Student: The target is a carrier domain-containing protein from Streptomyces, possibly just one domain of it.

Its sequence is: MTTPTSRHTPAGTAAPHDWLLDRLSLYLRRAPDTIDPTVPLAEYGMDSVSALSLCGDLEDAFGLEVEPTLLWDHPTVESLTGYLCAALPGMSERLR

The starting design, a 64-residue minibinder, is: MKSPKEEFEELYEQIEKANPEHARVFRKRYEKIIKRGGENSERQIKKLLLVARDYLKEIKEKKQ

Structure prediction before any mutation:
Amino acid sequence: MTTPTSRHTPAGTAAPHDWLLDRLSLYLRRAPDTIDPTVPLAEYGMDSVSALSLCGDLEDAFGLEVEPTLLWDHPTVESLTGYLCAALPGMSERLR
Amino acid sequence: MKSPKEEFEELYEQIEKANPEHARVFRKRYEKIIKRGGENSERQIKKLLLVARDYLKEIKEKKQ
């Protein structure tokens, strides 16, 4: 068994992290498990346009208001996950 | 004096010349921010302009 299903049922930090990896795999054209969460996305070839598209995806998926410059401040999956986790409780009345 | 809308359209034309598919991404983002409105719209448009300028700088540097 390579991927236990029970690891990601609960709400919290895991859902944004997994969502980000799945979404980024489309932009970077690589498997989600090959994306190191501590490596800047630009090193995988993420460009300004894909970063803008990701911002839109985040707004659609989580009901957030995201700055177009988001990845300038949060260039890694690790940092983006922290950003989303902090933003989700602040939007909790909308996320229910 | 140029409004943020006028500035966006000028940058958009330059991006479209370079890559029409990339220009559509900027247009879609611009339209979404305008449609949503609210107190953060001006800040988000200003930041979108920064990304557009950075994009154009990026493509010029790749041609050197």

Where do they meet?

Tutor: The target's site has a nonpolar patch, formed by Val49, Leu52, Pro68 and Trp72, bordered by the acidic Glu59, Asp60, Glu65 and Glu67. The binder faces it with helices 2 and 3. All structures and binding effects here are computed rather than measured, so they may be mistaken.

Student: What happens when the binder takes p.Val25Arg, p.Phe26Arg and p.Lys47Ala?

Tutor: Predicted affinity falls sharply. Originally, Val25 and Phe26 on helix 2 cover target Leu52, while Lys47 on helix 3 lies along target Glu67, Pro68 and Thr69. The mutant cannot be placed reliably, so its contacts are unknown. Burying charges against a nonpolar patch is probably costly, but no substitution is tested alone. The start remains our working design.

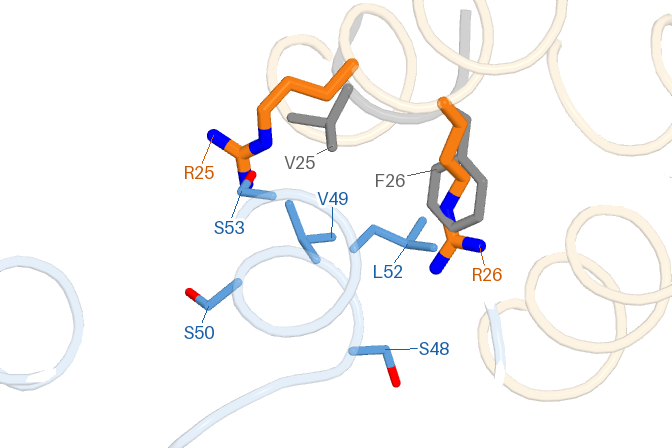
Binder p.Val25Arg and p.Phe26Arg are overlaid on the earlier pose near target Val49 and Leu52, with old side chains gray, new ones orange and target residues blue. Only one of the repeated predictions is pictured each time, with dashes for its possible hydrogen bonds; the description keeps to bonds found in a majority of the models.

Student: And p.Val25Arg with p.Arg29Tyr and p.Val51Leu?

Tutor: Predicted affinity holds steady, so the working design stays. Binder Arg25 leaves target Leu52 and hydrogen-bonds to Ser53. On helix 2, Tyr29 replaces a salt bridge to target Glu59 with a hydrogen bond and settles against Leu52, Cys55, Gly56 and Pro68. On helix 3, Leu51 exchanges target Thr69 for Ser48 and Trp72. Gains and losses may cancel, but Arg25 is tolerated in this company.

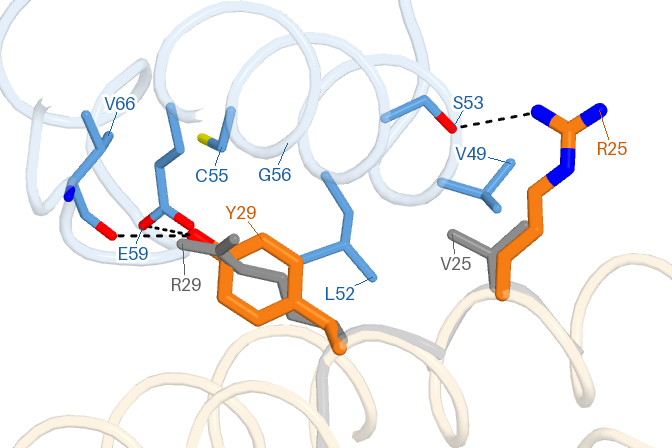
Binder p.Arg29Tyr and p.Val25Arg appear with target Leu52, Ser53, Cys55 and Glu59.

Student: What about p.Lys47Leu and p.Leu48Lys?

Tutor: There is a large fall in predicted affinity, and the mutant has no dependable pose. In the working design, Leu48 on helix 3 rests on target Leu52 and Pro68. A lysine there would plausibly shed water without finding a charged partner, though removing binder Lys47 from beside target Glu67 could also matter.

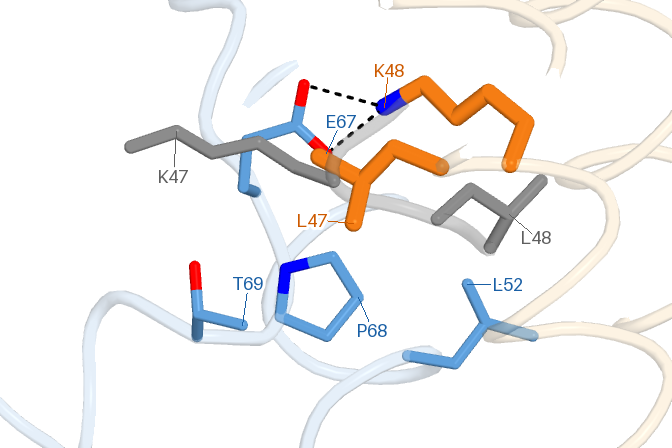
Binder p.Lys47Leu and p.Leu48Lys are shown near target Leu52, Glu67 and Pro68.

Student: How do p.Lys32Arg, p.Arg43Glu and p.Gln44Ser fare?

Tutor: They leave predicted affinity about level and are not kept. Arg32 on helix 2 preserves the lysine's salt bridges to target Glu59 and Asp60, adding a hydrogen bond to the Gly56 backbone. On helix 3, Glu43 loses the bridge to target Glu67, and Ser44 hydrogen-bonds to Glu67 instead of Glu65. That lost bridge seems either dispensable or compensated.

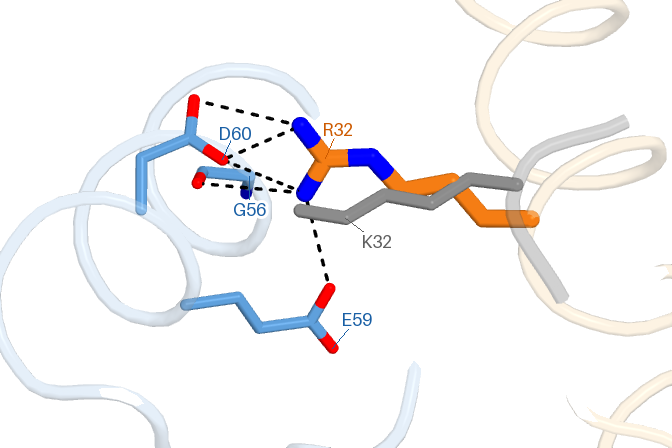
Binder p.Lys32Arg is drawn beside target Gly56, Glu59 and Asp60.

Student: What do p.Phe26Ala, p.Lys32Gln and p.Leu48Gln do?

Tutor: Predicted affinity falls steeply. Binder Ala26 hardly reaches target Leu52, and binder Gln48 leaves it, keeping only Pro68. The binder's neutral Gln32 loses the salt bridges, and its Tyr55 and Glu58 let go of target Val49 and Ser48. Uncovering Leu52 is a likely cause, although its effect cannot be separated from the lost charge pairing.

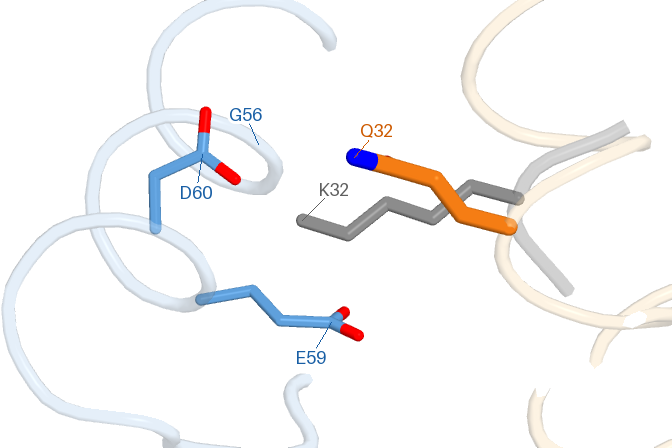
Binder p.Lys32Gln is shown with target Gly56, Glu59 and Asp60.

Student: And the mutant with p.Leu50Tyr and p.Val51Lys?

Tutor: Its predicted affinity falls. Tyr50 on helix 3 meets target Trp72, as leucine does. Binder Lys51 keeps the valine's contacts with target Leu52, Pro68 and Thr69 and adds Trp72, but a charge may sit poorly in such nonpolar surroundings. Binder Lys47 and Asp54 also lose their packing against target Glu67 and Trp72, respectively.

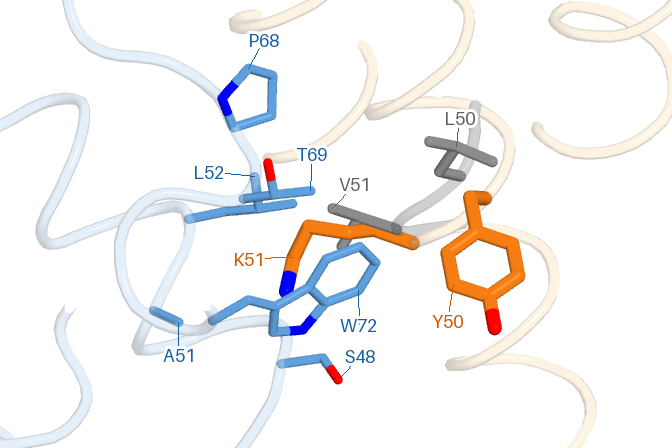
Binder p.Val51Lys and p.Leu50Tyr appear near target Leu52, Pro68 and Trp72.

Student: What comes of p.Asn40Lys and p.Gln44Arg?

Tutor: Little changes in predicted affinity. Binder Arg44 forms salt bridges with target Glu65 and Glu67, where glutamine offers a hydrogen bond to Glu65. Position 40 on helix 3 loses its faint touch on Glu65, and binder Arg29 loses its hydrogen bond to the target's Val66 backbone. The new bridges may earn little because water competes for the charges.

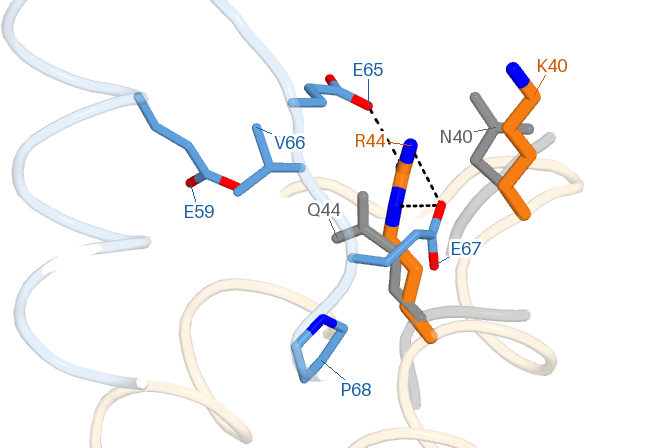
Binder p.Gln44Arg and p.Asn40Lys are drawn with target Glu65, Glu67 and Pro68.

Student: Suppose the substitutions are p.Lys32Asn and p.Gln44Thr.

Tutor: Predicted affinity is essentially unchanged. Binder Asn32 gives up the salt bridges and only grazes target Glu59, while binder Thr44 trades target Glu65 for Pro68. The hydrogen bond to target Val66 disappears again. Apparently the binder can manage without a charge at 32.

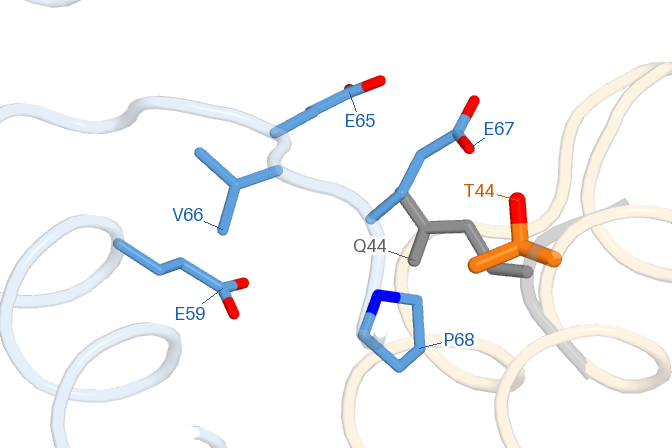
Binder p.Gln44Thr is shown near target Glu65, Glu67 and Pro68.

Student: And p.Arg43Asn with p.Gln44Val?

Tutor: Again predicted affinity stays level, and the working design is still the start. Binder Asn43 loses the bridge to target Glu67, and binder Val44 leans on target Pro68 instead of Glu65. This end of helix 3 appears to accept quite varied chemistry.

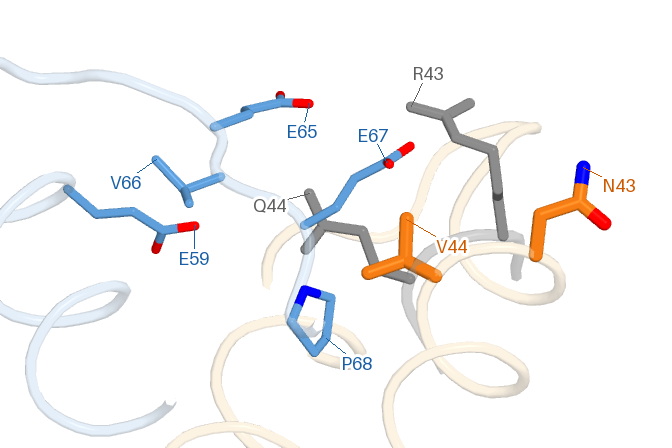
Binder p.Gln44Val and p.Arg43Asn appear beside target Glu65, Glu67 and Pro68.

Student: What about p.Arg29Phe and p.Asp54Gln?

Tutor: Predicted affinity rises, and this mutant becomes the working design. Binder Phe29 gives up the salt bridge to target Glu59 and the hydrogen bond to Val66, laying its ring against Leu52, Cys55, Gly56, Glu59 and Pro68. Binder Val25 and Phe26 gain target Ser53 and Val49, respectively. Broader nonpolar burial is a reasonable explanation. However, Gln54 on helix 3, still against target Trp72, removes a negative charge facing an acidic partner and may share the credit.

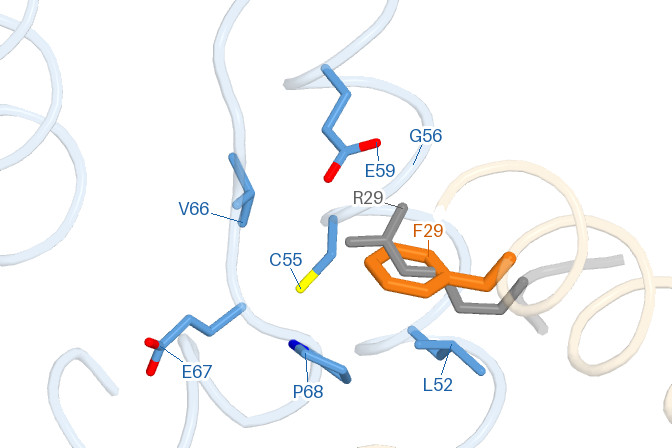
Binder p.Arg29Phe is drawn among target Leu52, Cys55, Gly56, Glu59 and Pro68.

Student: How does it respond to p.His22Phe, p.Phe26Ile and p.Arg36Tyr?

Tutor: With a steep fall in predicted affinity. All three lie on helix 2. Phe22 adds target Leu52 to its Val49 contact, but Ile26 loses Val49 and scarcely meets Leu52. Tyr36 forfeits a salt bridge to target Glu59, and binder Val25 slips off target Val49 and Ser53. A ring at 22 seemingly cannot make up for these losses.

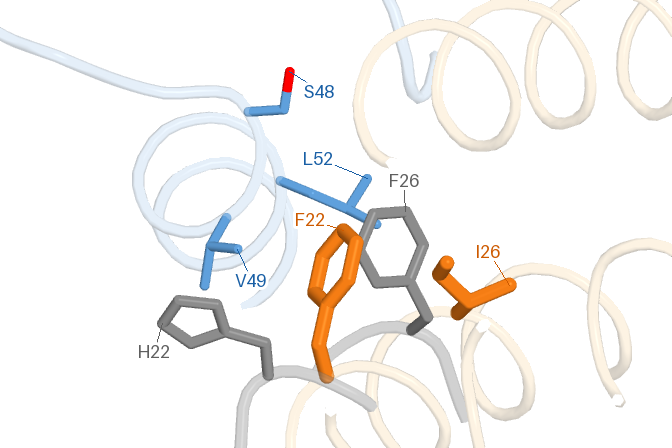
Binder p.His22Phe and p.Phe26Ile are shown with target Ser48, Val49 and Leu52.

Student: What do p.Met1Ser, p.Lys32Arg and p.Leu50Phe bring?

Tutor: A rise in predicted affinity, so all three enter the working design. Binder Lys32 by now bridges only to target Asp60, whereas Arg32 also pairs with Glu59. Binder Phe50 keeps the contact with target Trp72, and neighboring Val51 gains target Ser48 and Trp72. Binder position 1 has no lasting contact either way. Arginine's broad charged group and ring-against-ring packing could both help, but neither is isolated, and Arg32 also appears in an earlier mutant that shows no gain.

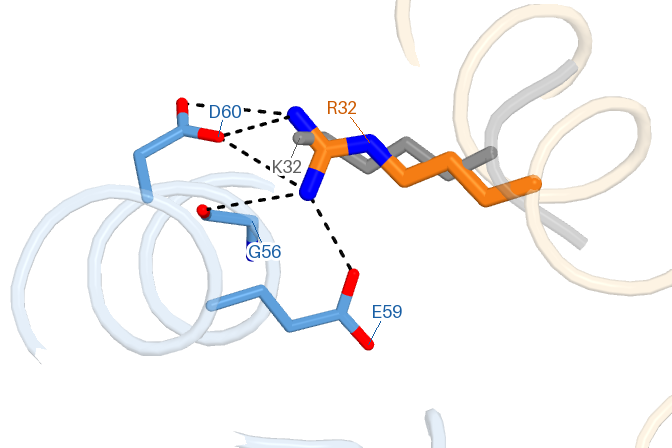
Binder p.Lys32Arg appears alongside target Gly56, Glu59 and Asp60.

Student: And p.Phe29Ile, p.Arg36Leu and p.Glu58Lys?

Tutor: Predicted affinity falls a long way. Binder Ile29 keeps target Leu52 but loses Cys55, Glu59 and Pro68, suggesting that a smaller, branched side chain cannot span this surface. Binder Leu36 cannot bridge to target Glu59. On helix 3, Lys58 loses the glutamate's hydrogen bonds to target Ser48 and forms no steady pair with nearby Asp47, despite its opposite charge. Any of these could contribute.

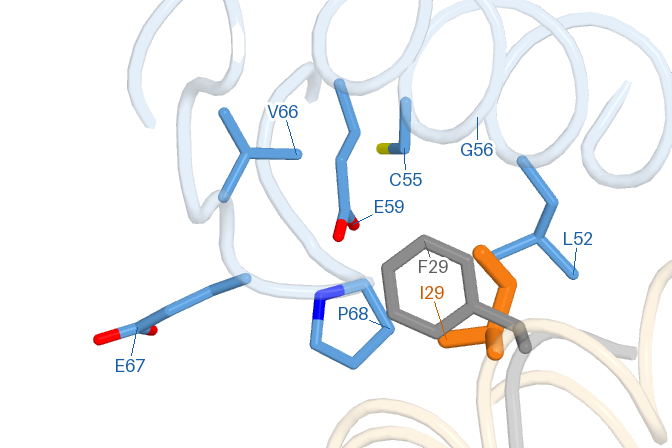
Binder p.Phe29Ile is drawn near target Leu52, Cys55, Glu59 and Pro68.

Student: What happens with p.Phe29Tyr and p.Lys47Arg?

Tutor: Predicted affinity hardly moves, and neither is kept. Binder Tyr29 retains most of the ring's packing and hydrogen-bonds to target Glu59 and the Val66 backbone. Binder Arg47 reproduces the lysine's contacts, including a salt bridge to target Glu67. The hydroxyl's new bonds may merely repay those it loses with water.

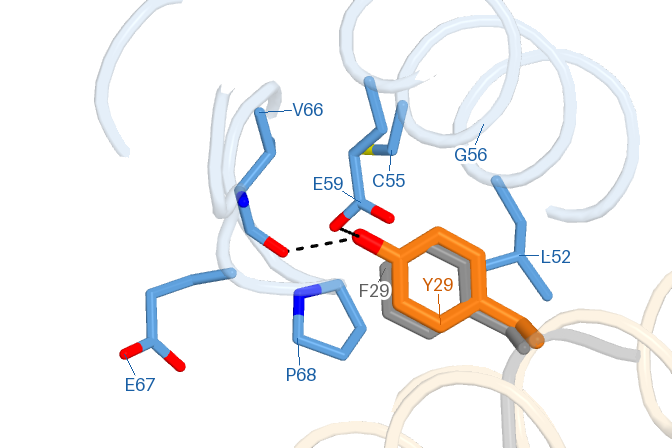
Binder p.Phe29Tyr is shown beside target Leu52, Glu59, Val66 and Pro68.

Student: How about p.Phe26Leu, p.Arg32Pro and p.Lys47Gln?

Tutor: This mutant's predicted affinity falls sharply. Binder Leu26 holds target Leu52 but loses Val49. Pro32 abandons target Glu59 and Asp60 and, lacking a backbone amide hydrogen, may distort the binder's helix 2. Binder Gln47 keeps its packing but replaces the salt bridge with hydrogen bonds to target Glu67 and Thr69. The blame cannot be apportioned.

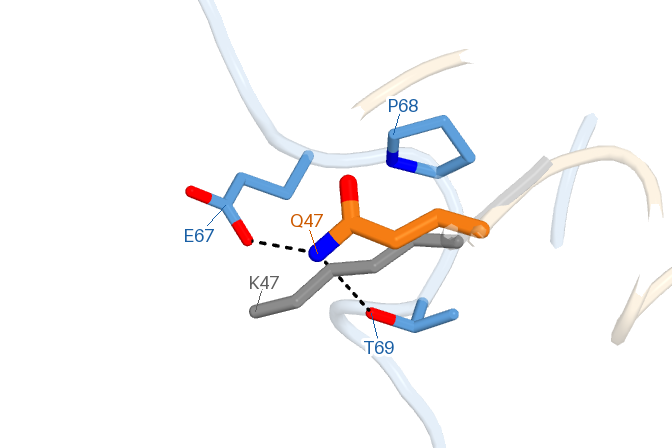
Binder p.Lys47Gln appears with target Glu67, Pro68 and Thr69.

Student: And p.Ile34Val, p.Lys35Arg and p.Gly38Ser?

Tutor: Predicted affinity is much the same, so the working design stands. Positions 34 and 35 on helix 2 make no lasting target contact before or after. Ser38, in a binder loop, adds a hydrogen bond to target Glu65 that glycine lacks, apparently to little effect.

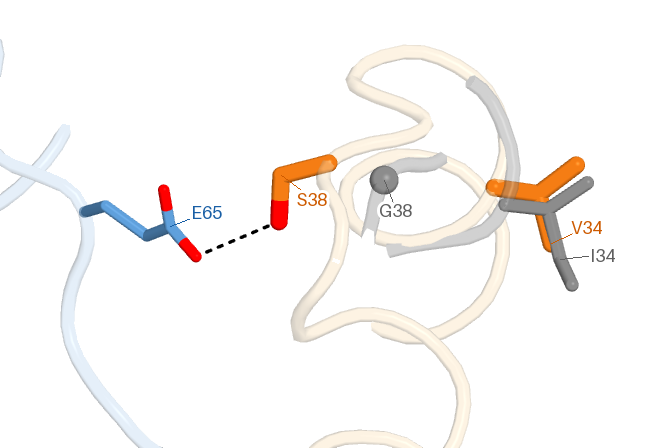
Binder p.Gly38Ser and p.Ile34Val are drawn with target Glu65.

Student: Which design comes out best overall?

Tutor: The one carrying p.Met1Ser, p.Arg29Phe, p.Lys32Arg, p.Leu50Phe and p.Asp54Gln. Its predicted affinity is far above the start's, and its interface is modelled with confidence.

Its sequence is: SKSPKEEFEELYEQIEKANPEHARVFRKFYERIIKRGGENSERQIKKLLFVARQYLKEIKEKKQ

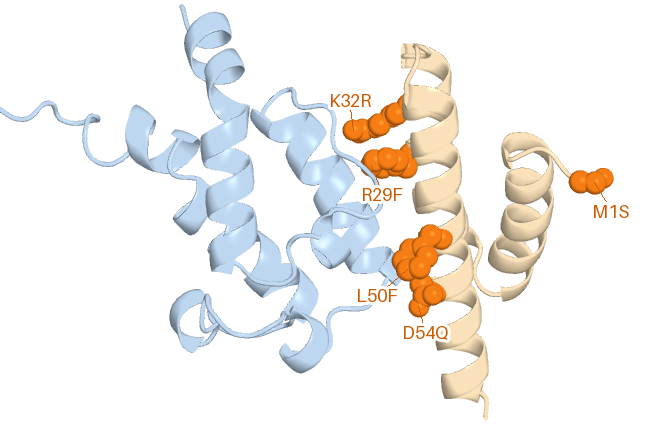
The whole final complex shows the target in pale blue and the binder in pale orange, with side chains that differ from the start as orange spheres.

Student: So what does this target want from a binder?

Tutor: The predictions favor nonpolar cover over target Val49, Leu52 and Pro68, supplied by the binder's Phe26, an aromatic ring at 29, Leu48 and an uncharged, nonpolar residue at 51. They also favor binder Phe50 and Gln54 against target Trp72. Around that core, the best model pairs binder Arg32, Arg36 and Lys47 with the target's acids, while binder Glu58 hydrogen-bonds to target Ser48. Binder positions 43 and 44 are permissive, and extra polar contacts with target Glu65 bring no clear gain.

Because the substitutions come in groups, the warnings are inferences too. The predictions disfavor mutants that put lysine at binder positions 48, 51 or 58, place proline at 32, remove Arg36, or give up the aromatic ring at 26 or 29.